Q: What surface does the binder cover on this target, the RecQ mediated genome instability protein 1 N-terminal domain-containing protein from Oomycota? Here are the starting sequences.

Target: MSSRSQPKKLTLTRVKDLSPALSNKEINVKVIVLESNAKDEANASNNATLLVGDDSGCVSLVLPKTAALHVRLGDILQLAGTQLVLKSNRVYLWGGKVERVGEFLLLFKESANVSNITWVKDPTNPDVLIPGRNPAKRPKPQAAK

Starting minibinder: SIYEQMMQFMRRVMRRPGNSREEMLRVLELGKQVVEQLRDEEERRRLREMRERMMREVRRRFQ

The two are predicted to dock like this:
Amino acid sequence: MSSRSQPKKLTLTRVKDLSPALSNKEINVKVIVLESNAKDEANASNNATLLVGDDSGCVSLVLPKTAALHVRLGDILQLAGTQLVLKSNRVYLWGGKVERVGEFLLLFKESANVSNITWVKDPTNPDVLIPGRNPAKRPKPQAAK
Amino acid sequence: SIYEQMMQFMRRVMRRPGNSREEMLRVLELGKQVVEQLRDEEERRRLREMRERMMREVRRRFQ
Repeated sequence: MSSRSQPKKLTLTRVKDLSPALSNKEINVKVIVLESNAKDEANASNNATLLVGDDSGCVSLVLPKTAALHVRLGDILQLAGTQLVLKSNRVYLWGGKVERVGEFLLLFKESANVSNITWVKDPTNPDVLIPGRNPAKRPKPQAAK
Repeated sequence: SIYEQMMQFMRRVMRRPGNSREEMLRVLELGKQVVEQLRDEEERRRLREMRERMMREVRRRFQ
């Protein structure tokens, strides 16, 4: 691992490329905060769920509530070492070192929520998980924008 | 376009009841900056109208 006189490179993963194949791998993303339940009085959990996105999609992010309370809508976050978790056949990101690196002006795509994908075993190769229902929407003839 | 992204973002913020006053005011300020950068007068007018709607929602929720 070289790191002496060279600048460190942080390899970012695009939201659309998040899949169970990245389980147990260190993941880094740069995303904008679209939603958070950290400040909801109804949230009694020690964790908060956020919705975050980049120009390729959006995904659920779960953080300890103490970390999530310092994050606001429109913040651009760089997450270092976040973990992809597969639970109930769906994925979300958990934790990592959160750094606020800016605010708004990061393009995002809310219609491709990776956490809505259900993952199932490939019938032809059971060591591989594939989408069970296609969460990606086909282009519509008319879209309200 | 930055116009479409800001409109979509503001609609999302207004639909969600759990946003704090500070968060909503911050989004309003970001929207103002986008209005000042837009060249299309119709887009400027629509975004100003959305900002006014959001300001009324802030008053309703927090006053």

A: It covers several strands and neighbouring loops, where hydrophobic target residues such as Leu34, Leu73, Phe104 and Phe108 lie alongside charged ones, including Glu35, Arg72, Asp75, Glu103 and Glu110. The 63-residue binder meets them with its first two helices and the connecting loop. All the structures and binding effects here come from computation rather than measurement.

Q: What does p.Phe9Tyr do in the binder's first helix?

A: It is predicted to weaken binding, so the starting design stays. Binder Phe9 rests against target Leu34, Leu73 and Gly74. Tyrosine adds a hydroxyl, which can be costly to bury without a partner, but this variant cannot be placed reliably, so the cause is uncertain.

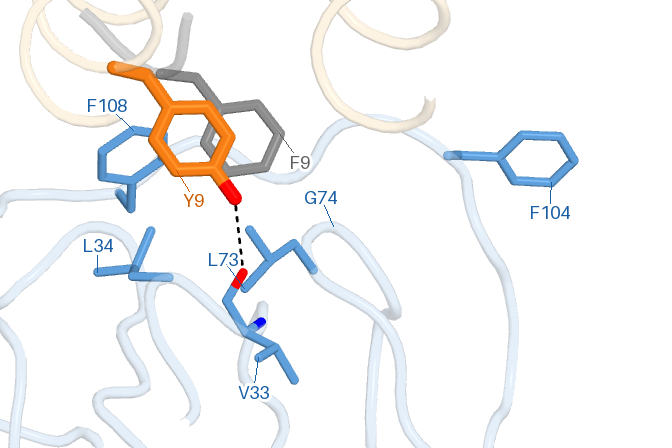
Binder p.Phe9Tyr near target Leu34, Leu73 and Gly74, with the old side chain gray, the new one orange and target residues blue. Each close-up shows one of several predicted models, with close polar atoms joined by dashes; a bond that most other predictions lack is treated as absent in the text.

Q: What about p.Arg12Tyr in the first helix with p.Ser20Trp in the loop?

A: Predicted affinity rises sharply, and both mutations carry forward. Binder Arg12 forms salt bridges with target Glu35 and Glu110, whereas Tyr12 lies against target Leu34, Phe108 and Glu110 and hydrogen-bonds to the Leu34 backbone. Binder Trp20 only grazes target Leu73. The binder also shifts: its Gln8 replaces its Gln5 in bonding to the target's Phe108 backbone, and its Arg15 pairs with target Glu110. The contacts point toward the tyrosine, though the two mutations are not separated here.

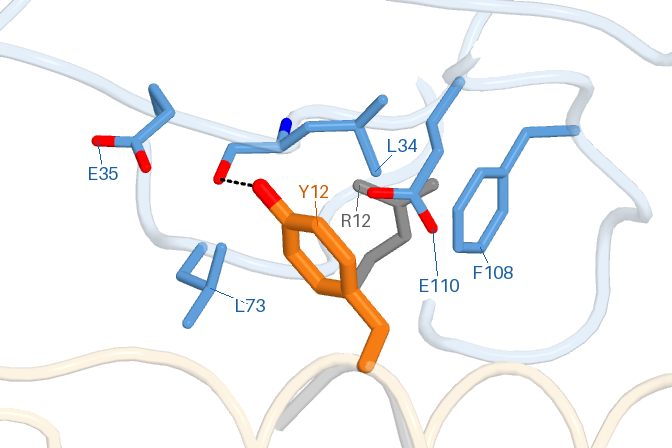
Binder p.Arg12Tyr near target Leu34, Glu35, Phe108 and Glu110, with the old binder laid onto the new pose.

Q: And p.Leu30Phe, in the second helix?

A: The predicted effect is positive, making this the best design so far. Binder Leu30 touches target Phe104 and Leu105; the larger ring keeps both and reaches Glu103. Binder Phe9 also gains contact with target Phe108. Fuller coverage of this largely hydrophobic stretch probably explains the gain.

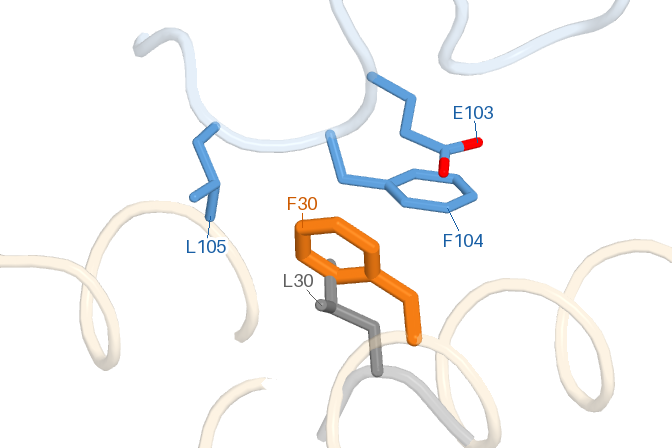
Binder p.Leu30Phe beside target Glu103, Phe104 and Leu105.

Q: How do p.Ile2Tyr and p.Tyr12Arg fare together in the first helix?

A: They score far below the best design so far. Binder Tyr2 adds target Leu107 to the Leu105 contact that isoleucine makes. Binder Arg12 regains its salt bridges but gives up tyrosine's contacts with target Leu34 and Phe108, while the binder's Gln8 hydrogen bond and Arg15 salt bridge disappear. This suggests that charge pairing at position 12 cannot replace the arrangement around the ring, though Tyr2 may share the blame.

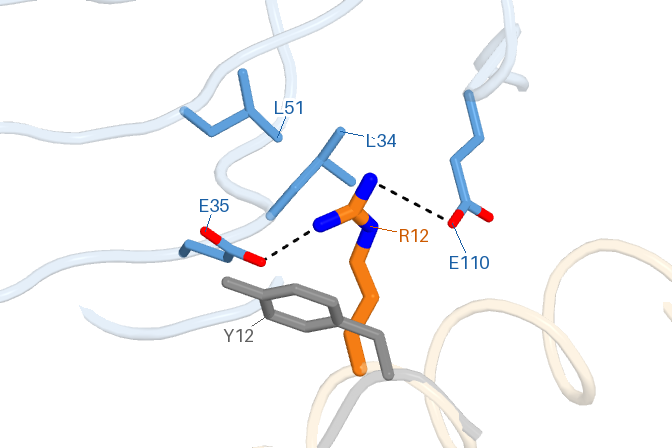
Binder p.Tyr12Arg near target Leu34, Glu35 and Glu110, with the old binder laid onto the new pose.

Q: What happens with p.Gln8Ala in the first helix and p.Glu23Arg in the second?

A: Predicted affinity falls steeply, and no dependable bound arrangement emerges. Binder Gln8 touches target Leu107 and Phe108 and hydrogen-bonds to the latter's backbone, which alanine's side chain cannot do. Binder Glu23 sits against target Leu73, where an arginine might be repelled by target Arg72. Either mutation could be responsible.

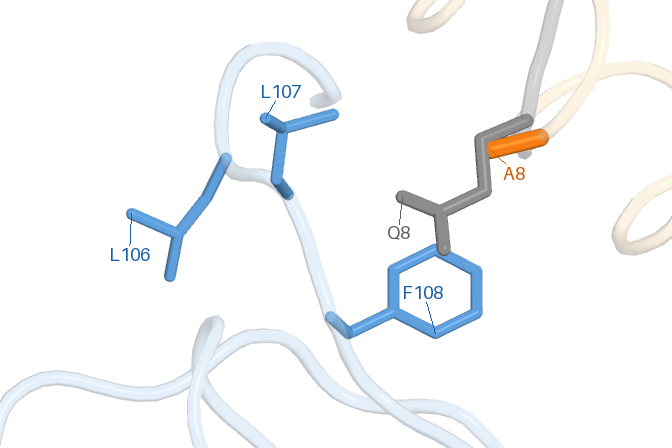
Binder p.Gln8Ala near target Leu106, Leu107 and Phe108, with the variant laid onto the earlier pose.

Q: And p.Arg15Asn with p.Arg16Ile, where the first helix meets the loop?

A: The pair is expected to reduce affinity greatly. Binder Arg15 forms a salt bridge with target Glu110, and binder Arg16 with target Glu35. Neutral replacements cannot pair with those acids in the same way, a plausible cause, although the variant's position is too uncertain to show new contacts.

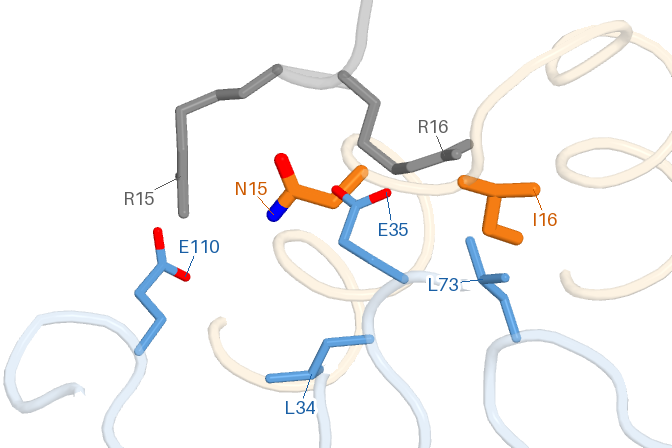
Binder p.Arg15Asn and p.Arg16Ile near target Glu35, Leu73 and Glu110, with the variant laid onto the earlier pose.

Q: What does p.Phe30Gln do alone?

A: Its predicted effect is strongly negative, so phenylalanine stays. Binder Gln30 still touches target Glu103 and Phe104 and even hydrogen-bonds to Glu103, but it loses target Leu105. A new polar bond apparently does not repay the loss of a broad nonpolar face here.

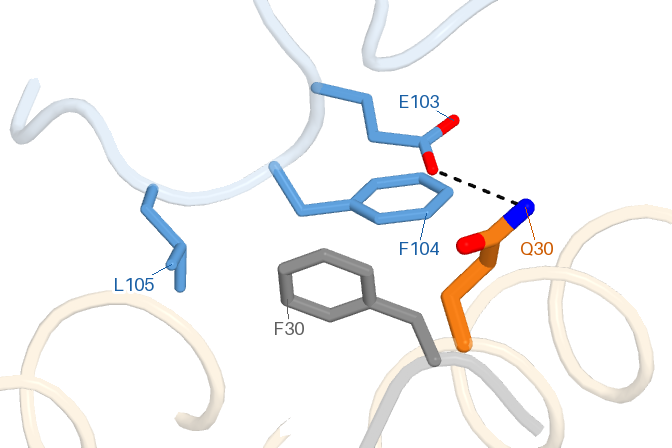
Binder p.Phe30Gln beside target Glu103, Phe104 and Leu105.

Q: How about p.Tyr12Gln with p.Val27Leu in the second helix?

A: This design scores well below the best so far. Binder Gln12 keeps a contact with target Leu34 and a hydrogen bond to Glu35, but loses the Leu34 backbone bond and the contacts with Phe108 and Glu110. Binder Arg16 loses its salt bridge too. Valine and leucine at binder position 27 both touch target Phe104, so the missing ring is the likelier cause, though not an isolated one.

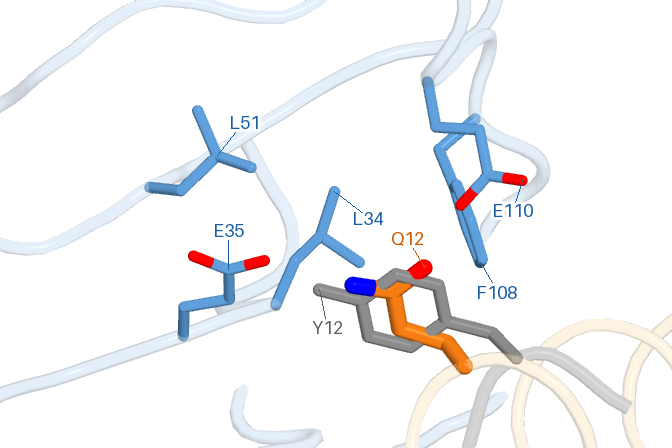
Binder p.Tyr12Gln near target Leu34, Glu35, Phe108 and Glu110.

Q: What comes of combining p.Phe9Tyr with p.Trp20Ser?

A: The combination is predicted to strengthen binding, and both mutations are kept. Binder Tyr9 retains target Gly74, Phe104 and Phe108, trades Leu73 for Ile32, and hydrogen-bonds to the Gly74 backbone. Neither residue at binder position 20 makes lasting contact, and binder Tyr12 loses its bond to target Glu35. Since p.Phe9Tyr is unfavorable in the starting design, the shifted pose may be what lets it fit, although the return to serine could also contribute.

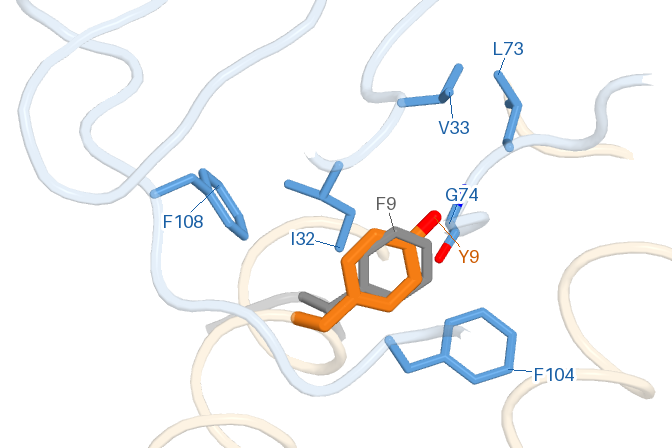
Binder p.Phe9Tyr among target Ile32, Gly74, Phe104 and Phe108.

Q: And p.Gln5Ile with p.Tyr9Ile, both in the first helix?

A: Predicted affinity falls. Binder Ile5 covers target Leu105, Leu106 and Leu107 just as glutamine does. Binder Ile9 keeps target Phe104 and Phe108 but loses Ile32 and Gly74, including the backbone bond, which suggests that a short branched side chain lacks the reach of a ring.

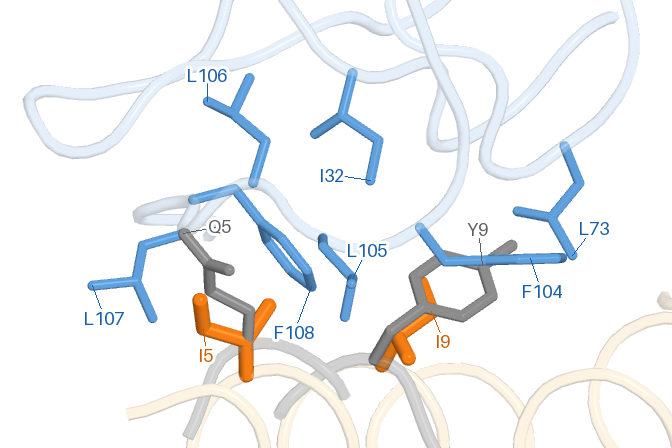
Binder p.Gln5Ile and p.Tyr9Ile near target Ile32 and the stretch from Phe104 to Phe108.

Q: What about p.Arg16Phe in the loop and p.Arg26Met in the second helix?

A: The predicted effect is large and negative. Despite lying near target Arg72 and Arg100, binder Arg26 forms salt bridges with target Asp75 and Glu103, bonds to the Leu73 backbone and leans on Arg72 and Phe104. Methionine keeps only the Arg72 contact. Binder Phe16 settles against target Glu35, which Arg16 by now only brushes, but that seems poor compensation for the lost polar network.

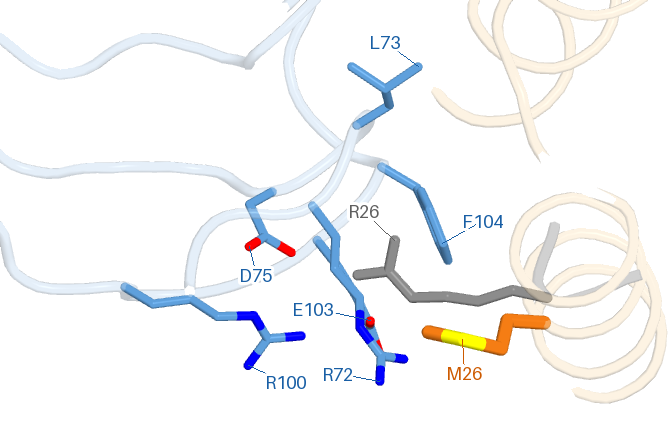
Binder p.Arg26Met near target Arg72, Leu73, Asp75 and Glu103.

Q: How do p.Tyr9Trp and p.Glu23Leu compare?

A: Predicted affinity is about unchanged, and neither is adopted. Binder Trp9 keeps tyrosine's neighbours and adds target Leu73, but lacks the bond to target Gly74. Binder Leu23 touches target Leu73 as glutamate does. Extra ring surface may offset the lost bond, as may the restored bond between binder Tyr12 and target Glu35.

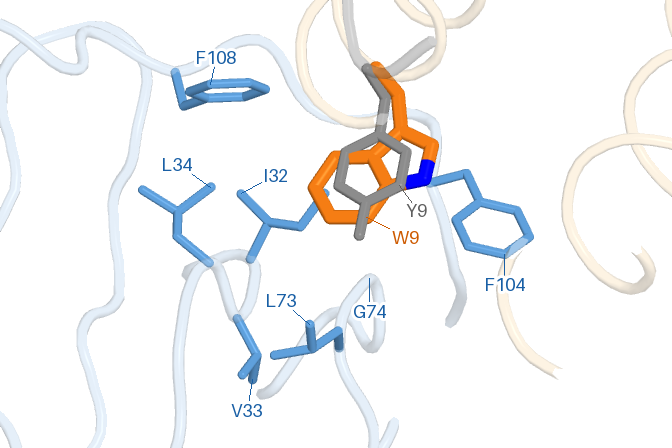
Binder p.Tyr9Trp among target Ile32, Leu73, Gly74, Phe104 and Phe108.

Q: What follows from p.Arg26Lys with p.Phe30Ser?

A: Together they are predicted to weaken binding severely, leaving no trustworthy placement on the target. At binder position 26, lysine keeps the charge but lacks arginine's branched head, which suits bridging target Asp75 and Glu103. Serine is probably too small to cover target Phe104 and Leu105 as binder Phe30 does. Their separate effects are unknown.

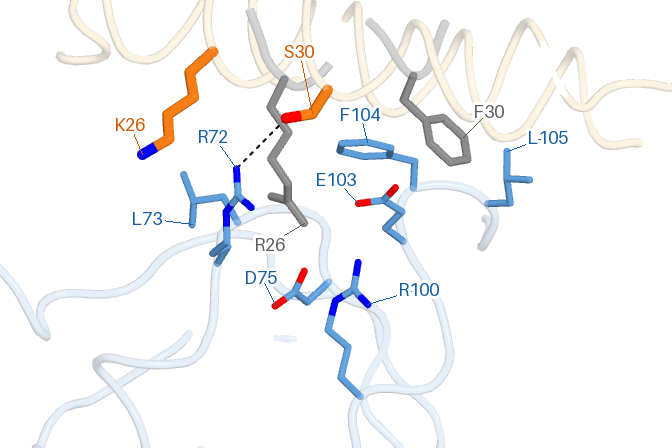
Binder p.Arg26Lys and p.Phe30Ser with target Asp75, Glu103, Phe104 and Leu105.

Q: And p.Glu4Asp, early in the first helix?

A: It scores about level with the best design so far, which stays. Both acids merely skim target Leu107, so shortening this peripheral side chain appears to matter little.

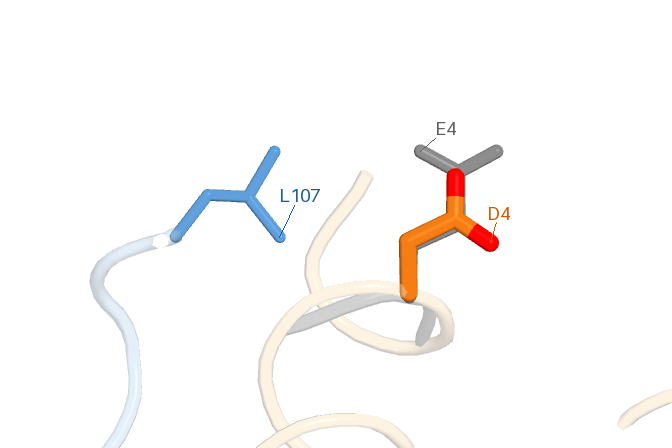
Binder p.Glu4Asp near target Leu107.

Q: What do p.Glu4Phe and p.Gln8Glu do together?

A: They are expected to reduce affinity substantially. The binder adopts a different pose in which neither new residue holds a steady contact. Glutamate resembles glutamine in shape, but its charged side chain cannot donate a hydrogen bond, so losing binder Gln8's link to the target's Phe108 backbone is a plausible cause. The new phenylalanine may also play a part.

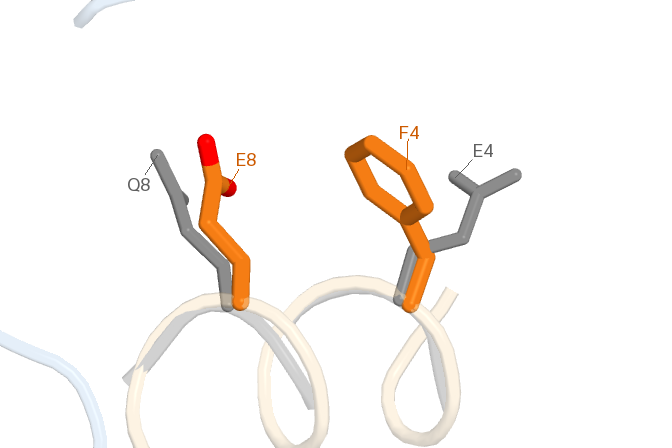
Binder p.Glu4Phe and p.Gln8Glu, with the old binder laid onto the new pose and no target residue close enough to draw.

Q: How about p.Gln8Met with p.Phe30Met?

A: Predicted affinity falls a long way, and the bound position is unresolved. Methionine offers neither binder Gln8's amide for the target's Phe108 backbone nor binder Phe30's flat ring for target Phe104 and Leu105. Hydrophobicity alone seems insufficient at one or both positions.

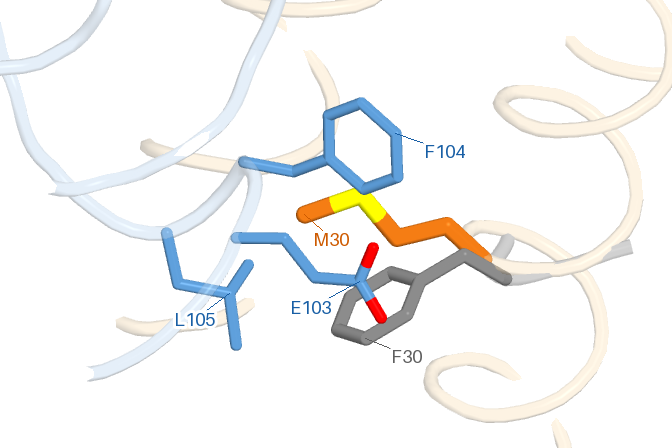
Binder p.Phe30Met near target Glu103, Phe104 and Leu105, with the variant laid onto the earlier pose.

Q: Which design is best overall?

A: The one carrying p.Phe9Tyr, p.Arg12Tyr and p.Leu30Phe, with binder position 20 back to serine. It scores far above the start, and its interface is predicted with confidence.

Its sequence is: SIYEQMMQYMRYVMRRPGNSREEMLRVLEFGKQVVEQLRDEEERRRLREMRERMMREVRRRFQ

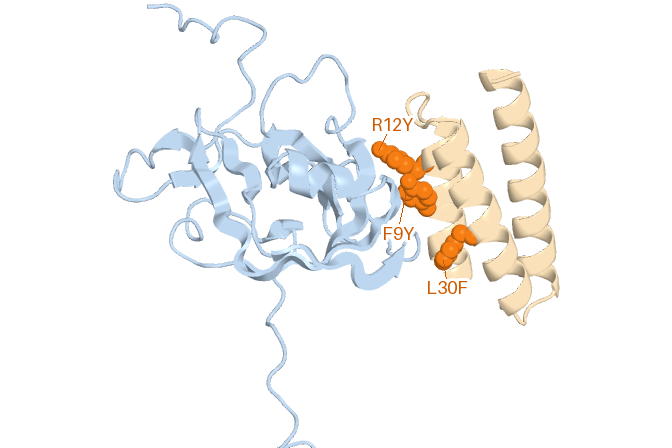
The whole final complex, with the target pale blue, the binder pale orange and side chains that differ from the start as orange spheres.

Q: What does this target want from a binder?

A: The predictions favor aromatic rings at binder positions 9, 12 and 30. Tyr9 reaches target Ile32 and the Gly74 backbone, though its value appears to depend on the surrounding design, and tryptophan may serve too. Tyr12 spans target Leu34 and Phe108, while Phe30, the only gain isolated by a single mutation, covers target Glu103 through Leu105.

They also favor specific polar partners around those rings: binder Gln8 for the target's Phe108 backbone, binder Arg26 for target Asp75 and Glu103, and probably binder Arg15 for target Glu110, all inferred from paired mutations. Binder position 4 tolerates either acid, and position 20 appears to need no bulk. The changes to avoid, on these predictions, are replacing the rings with smaller or more flexible side chains, removing the amide at position 8, and giving up the arginines that pair with the target's acids.